# Designing a nanobody against a Bacteroidota polyketide cyclase

The target is a Bacteroidota protein annotated as "polyketide cyclase / dehydrase and lipid transport".

Target sequence: MAKPLEIVSKITKNNCMDSQLYAFVSDFRNFAAMVPEEHRDKAQFSEHSVTIQVMQSIQVSLQIIEEEPYKLIKLGSEQSKEFCIWIQLKQVAPYDTRIRITLHAEIPMMAKMFAKGKLQTFVDGFADALAQIPVYAFQGNNLN

Starting nanobody, numbered sequentially along the chain: EVQLVESGGGLVQAGGSLRLSCVASGITVGSAFMAWYRQPPGNERDWVATIWDSKIHYADSVKGRFTVSRDNAKNTLYLQMNSLEPEDTATYYCWDKRNGIWGQGTLVTVSS

Every structure and binding outcome here is computed, and nothing has been measured.

## The contacts around the target's His48 and Ile65

What happens when the nanobody takes Phe33Asn and Lys97Arg? Phe33, in CDR1, rests against the target's His48 and Ile64. Lys97, in CDR3, hydrogen-bonds to the target's His48 and Ser26 backbone and forms a salt bridge with its Glu67. Computed binding goes down sharply, and the starting sequence remains the working design. The variant has no reliable placement, perhaps because asparagine covers less surface and arginine's broad tip fits poorly.

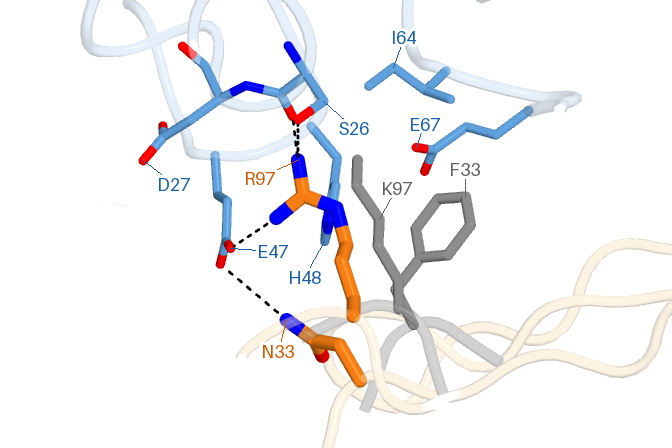
Phe33Asn and Lys97Arg near the target's Ser26, His48, Ile64 and Glu67, with old side chains gray, new ones orange and target residues blue. Throughout, dashed lines are the polar contacts of just the one model drawn; some don't hold up in repeat predictions, and the text doesn't count them.

How do His57Asn and Arg98His fare? In CDR2, His57 hydrogen-bonds to the target's Gln63 and touches its Ile65, while Arg98 in CDR3 pairs with the target's Glu47. The mutations are predicted to destabilize the complex and are dropped. The new contacts are uncertain, but losing a ring beside Ile65 or a positive charge could be responsible.

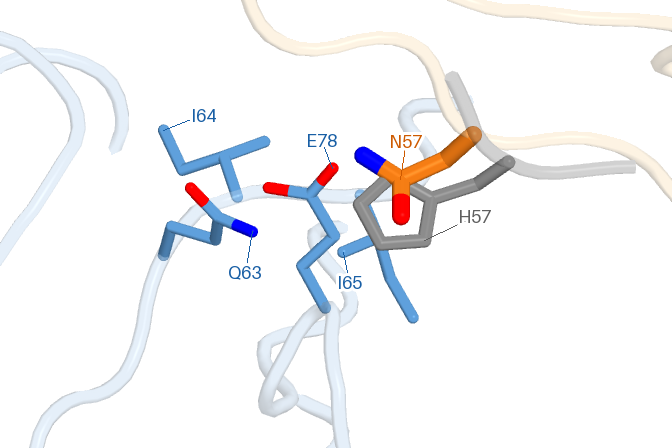
His57Asn beside the target's Gln63 and Ile65.

What about Thr50Val with Arg98Tyr? Thr50, in CDR2, hydrogen-bonds to the backbone of the target's Ile65, and Arg98 supplies the Glu47 salt bridge. Computed binding goes down steeply, with no trustworthy docking. Valine has threonine's shape without its hydroxyl and tyrosine is uncharged, so both interactions are probably lost.

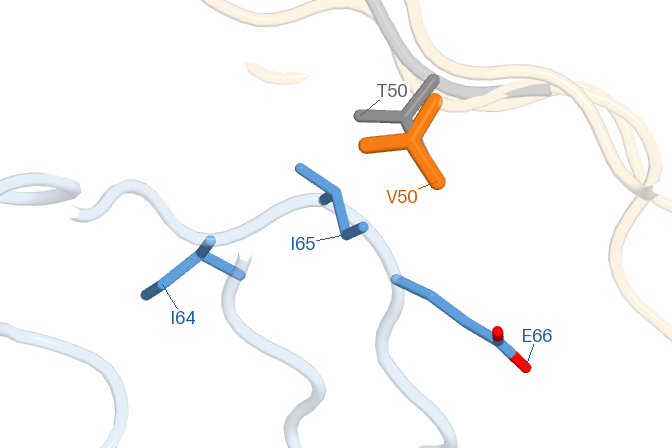
Thr50Val, overlaid on the earlier pose, by the target's Ile64, Ile65 and Glu66.

What do two tyrosines, Phe33Tyr and Thr50Tyr, do? They replace the ring against the target's His48 and Ile64 and the hydroxyl at its Ile65 backbone. The pair is predicted to destabilize the complex greatly. Its geometry is unresolved, though crowding is plausible, since tyrosine is much larger than threonine.

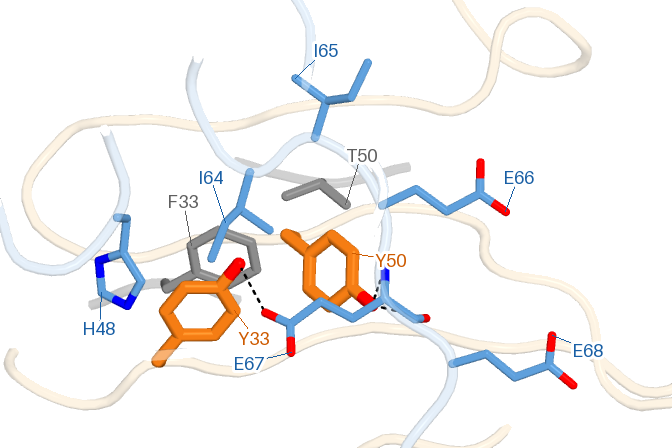
Phe33Tyr and Thr50Tyr near the target's His48 and Ile64 through Glu68.

And Phe33Ile with Thr50Arg at the same two contacts? Computed binding again goes far down, and no convincing arrangement emerges. Isoleucine is hydrophobic but lacks a flat face, while arginine may be too long to hydrogen-bond to such a nearby backbone.

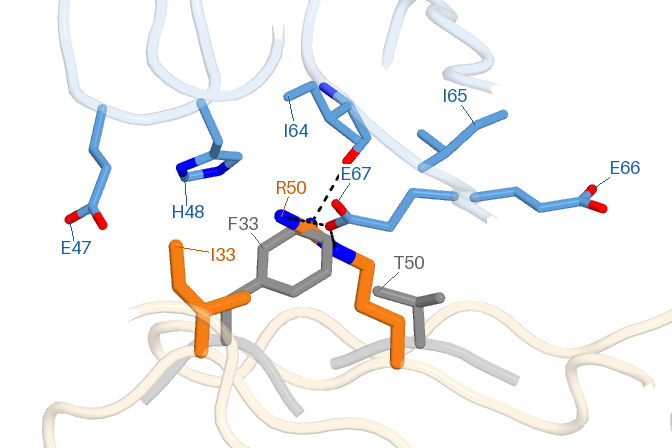
Phe33Ile and Thr50Arg near the target's His48, Ile64 and Ile65.

## The CDRs along the target's Gln63–Glu67 strand

Still from the starting sequence, what do Phe33Leu and Lys97Asp bring? Phe33 covers the target's Ile64, and Lys97 pairs with its Glu67. A large destabilization is predicted, without a dependable pose. Aspartate would face a like charge, which may add to the cost of removing the ring.

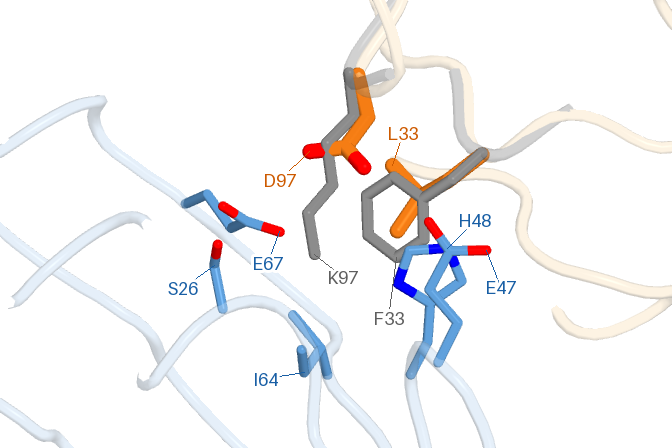
Phe33Leu and Lys97Asp, overlaid on the earlier pose, near the target's His48, Ile64 and Glu67.

How does His57Asn combine with Lys97Arg? The original residues reach the target's Gln63 and Ile65, and its Ser26, His48 and Glu67, respectively. Computed binding goes down markedly, leaving the contacts unclear. The charge is preserved, so side-chain shape may matter at either site.

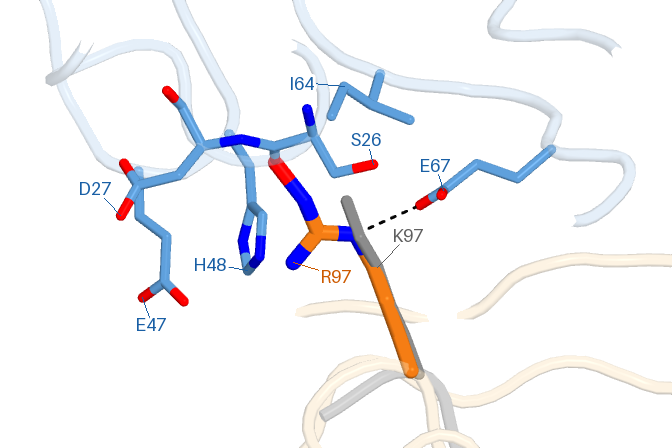
Lys97Arg among the target's Ser26, His48 and Glu67.

What if Lys97Arg accompanies Phe33Leu instead? Both original residues touch the target's His48. This combination is predicted to destabilize the complex strongly and cannot be placed with certainty. Hydrophobicity and charge both survive, suggesting that the region around His48 needs a precise fit.

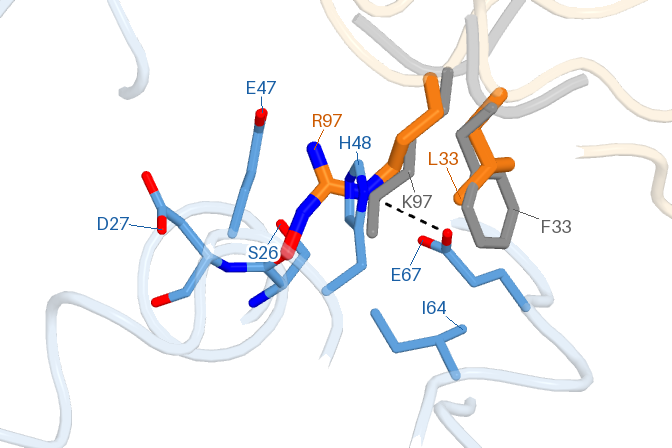
Phe33Leu and Lys97Arg around the target's His48, Ile64 and Glu67.

What follows from His57Val and Lys97Ala? His57 lies against the target's Ile65, and Lys97 links its Ser26, His48 and Glu67. Down goes computed binding, by a wide margin. No credible pose remains, plausibly because alanine can make none of lysine's polar contacts and valine has little reach.

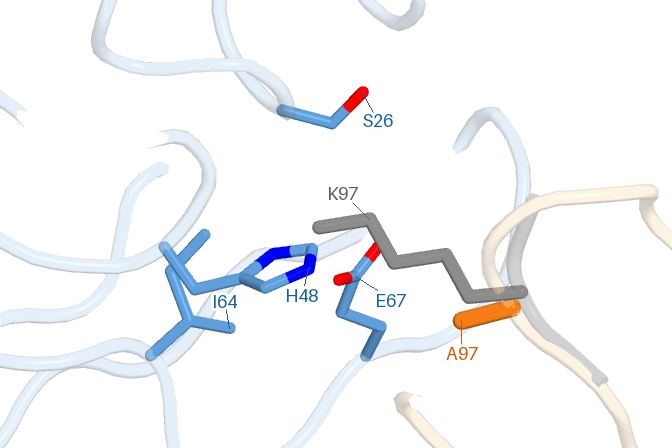
Lys97Ala, overlaid on the earlier pose, facing the target's Ser26, His48 and Glu67.

How does the interface respond to Phe33Asp and Lys55Ser? Phe33 touches the target's His48 and Ile64, while Lys55 in CDR2 forms a salt bridge with its Glu78. The complex is predicted to be heavily destabilized, and its structure is uncertain. Burying a charge against isoleucine is probably costly, and serine cannot keep the salt bridge.

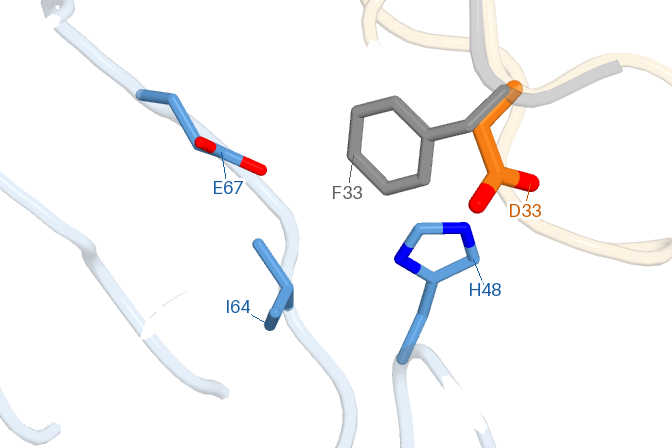
Phe33Asp, overlaid on the earlier pose, near the target's His48 and Ile64.

What about Trp52Leu and His57Met, both in CDR2? Trp52 leans on the target's His48, and His57 meets its Gln63 and Ile65. Computed binding goes down a long way, with no settled docking. Flexible aliphatic chains may be poor substitutes for these flat rings.

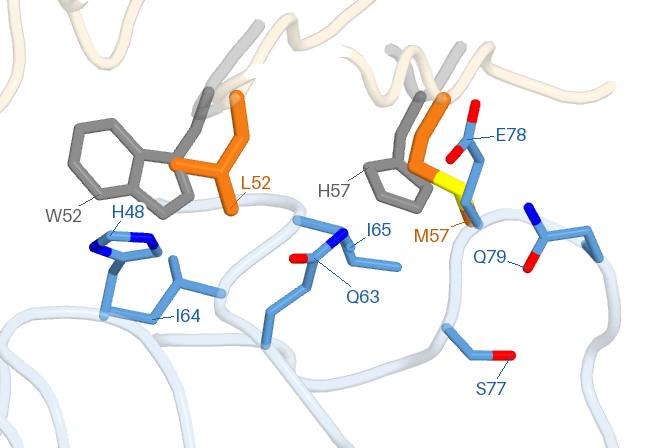
Trp52Leu and His57Met by the target's His48, Gln63 and Ile65.

What changes with His57Tyr and Lys97Tyr? His57 contacts the target's Gln63 and Ile65, and Lys97 its Ser26, His48 and Glu67. Together they are predicted to destabilize the complex severely. The variant's contacts are unknown, but a bulky neutral ring at 97 would forfeit the salt bridge.

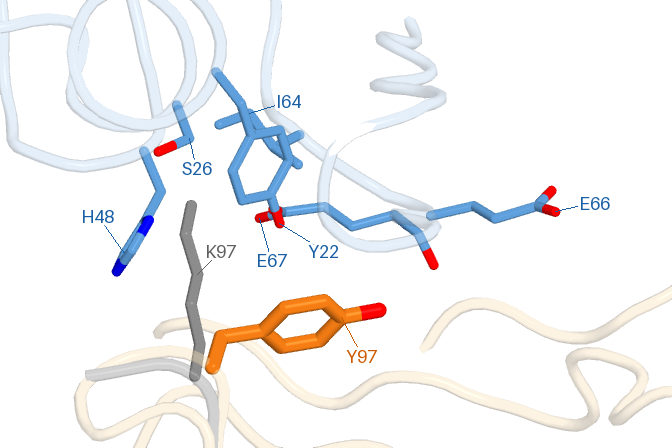
Lys97Tyr, overlaid on the earlier pose, near the target's Ser26, His48 and Glu67.

How do Thr50Lys and Trp52Phe perform? Thr50 binds the target's Ile65 backbone, and Trp52 touches its His48. Computed binding goes down substantially, and the placement is unreliable. Lysine may overshoot the backbone, while phenylalanine has less reach than tryptophan and no polar group.

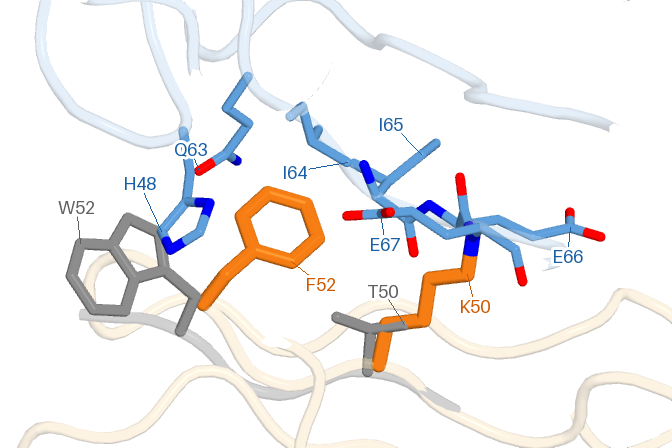
Thr50Lys and Trp52Phe, overlaid on the earlier pose, near the target's His48, Ile64 and Ile65.

## CDR3 beside the target's Pro69

What do Trp95Phe and Arg98Thr do? Trp95 lies across the target's Glu67 and Pro69, and Arg98 pairs with its Glu47. The prediction is a major destabilization with no clear pose, so the working design is still unchanged. The smaller ring, the missing charge or both could explain it.

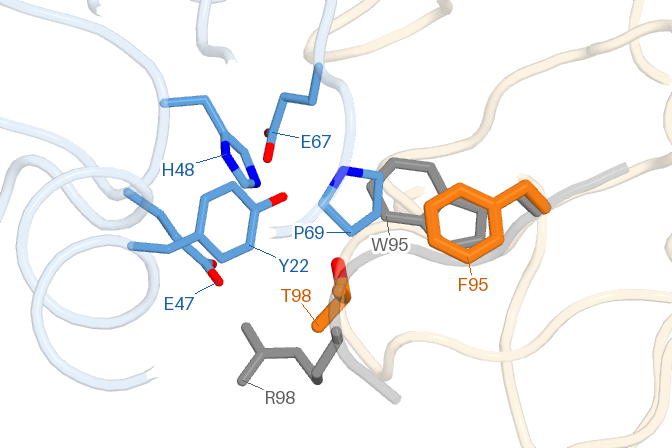
Trp95Phe and Arg98Thr, overlaid on the earlier pose, near the target's Glu47, Glu67 and Pro69.

## CDR1 and CDR2 near the target's Ile64

How about Thr28Asp with Trp52Tyr? Thr28, in CDR1, has no lasting target contact, and Trp52 touches only the target's His48. Computed binding goes up sharply, and this becomes the working design.

Tyr52 keeps the His48 contact, adds packing against the target's Ile64 and hydrogen-bonds to that residue's backbone, presumably through its hydroxyl. Asp28 makes no steady contact, and the nanobody's framework Lys63 now sits near the target's like-charged Lys81. Tyrosine's combination of packing and hydrogen bonding is a likely explanation, though neither mutation is tested alone.

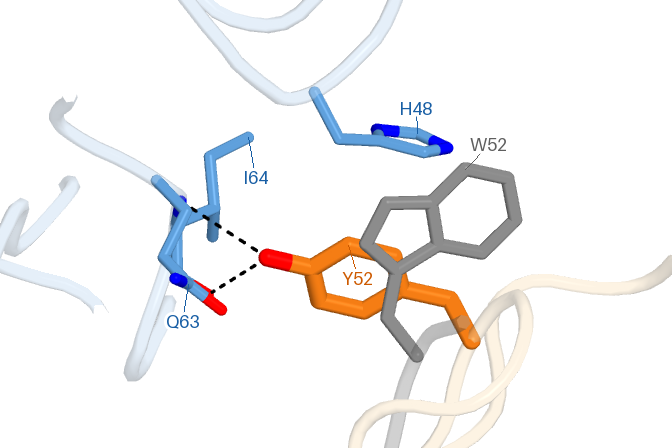
Trp52Tyr beside the target's His48, Gln63 and Ile64.

From there, what do Tyr52Arg and Lys55Asn bring? Tyr52 engages the target's His48 and Ile64, and Lys55 now rests on its Gln63. The pair is predicted to destabilize the complex considerably and is discarded. No firm pose results; arginine may not reproduce the ring's fit, and asparagine may fall short of Gln63.

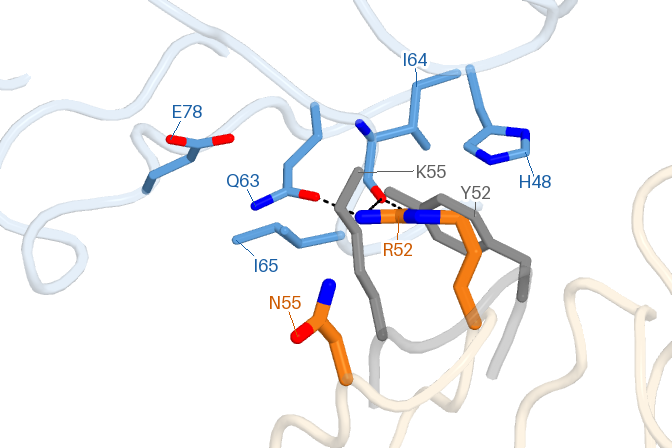
Tyr52Arg and Lys55Asn near the target's His48, Gln63, Ile64 and Glu78.

What happens with Ile56Glu and His57Tyr? Ile56 has no persistent target contact, while His57 hydrogen-bonds to the target's Gln63 and touches both Gln63 and Ile65. The mutations are predicted to stabilize the complex, and both join the working design.

Tyr57 retains only the Ile65 contact, Glu56 makes no steady one, and the nanobody's Trp95 regains packing on the target's Glu67. A larger ring may suit Ile65, but the contacts do not fully explain the gain. The earlier loss with His57Tyr may therefore reflect Lys97Tyr, although the background also differs.

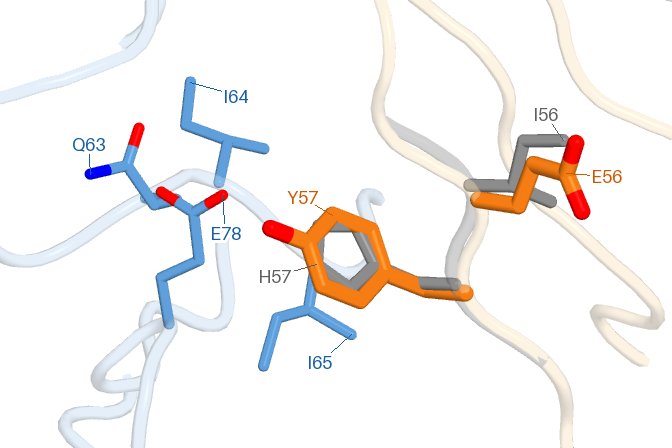
Ile56Glu and His57Tyr near the target's Gln63, Ile65 and Glu78.

What do Tyr52Phe and Tyr57Gly do to this design? Tyr52 packs against the target's His48 and Ile64 and bonds to the Ile64 backbone, while Tyr57 covers its Ile65. Computed binding goes down steeply, and neither is kept. The pose becomes uncertain, probably because a hydroxyl, an entire ring or both are missed.

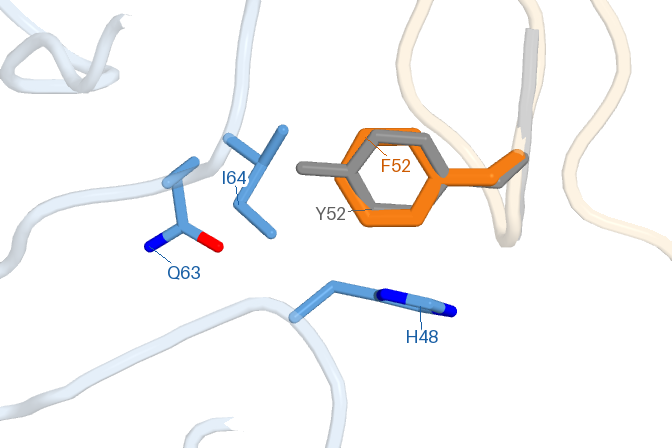
Tyr52Phe, overlaid on the earlier pose, by the target's His48 and Ile64.

## The whole interface

The best design carries Thr28Asp, Trp52Tyr, Ile56Glu and His57Tyr. Its computed binding is far above the start's, and its interface is predicted with confidence.

Final sequence: EVQLVESGGGLVQAGGSLRLSCVASGIDVGSAFMAWYRQPPGNERDWVATIYDSKEYYADSVKGRFTVSRDNAKNTLYLQMNSLEPEDTATYYCWDKRNGIWGQGTLVTVSS

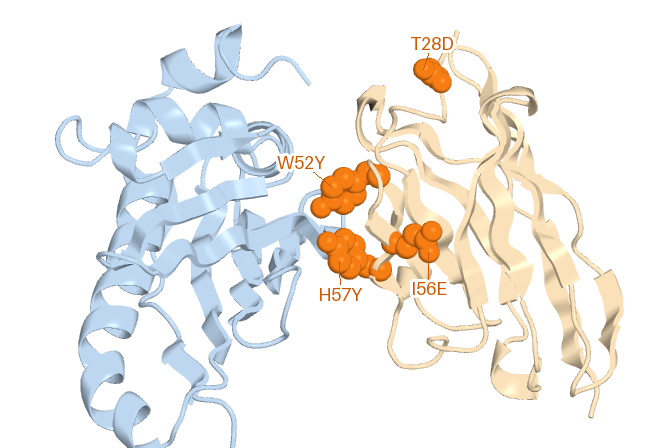
The final complex, with the target pale blue, the nanobody pale orange and the side chains that differ from the start as orange spheres.

All mutations come in pairs, so advice on single positions is inference. The predictions favor a binder that hydrogen-bonds along the target's strand backbone: Tyr52 to Ile64, the small Thr50 to Ile65, and framework Tyr37 to Glu67. They also favor aromatic cover, with Phe33 and Tyr52 on the target's His48 and Ile64, Trp47 and Tyr57 on its Ile65, and Trp95 and Trp102 on its Pro69. At binder position 97, they prefer lysine's slender, charged chain, which reaches the target's Ser26, His48 and Glu67 together.

They disfavor variants that replace Phe33 or Lys97, enlarge Thr50 or remove its hydroxyl, shrink Trp95, or lose the rings at 52 and 57. Variants replacing Lys55 or Arg98 also fare worse, although neither residue keeps its salt bridge in the final model. Above all, the predictions favor closely fitted rings, with polar groups placed to meet the target's backbone.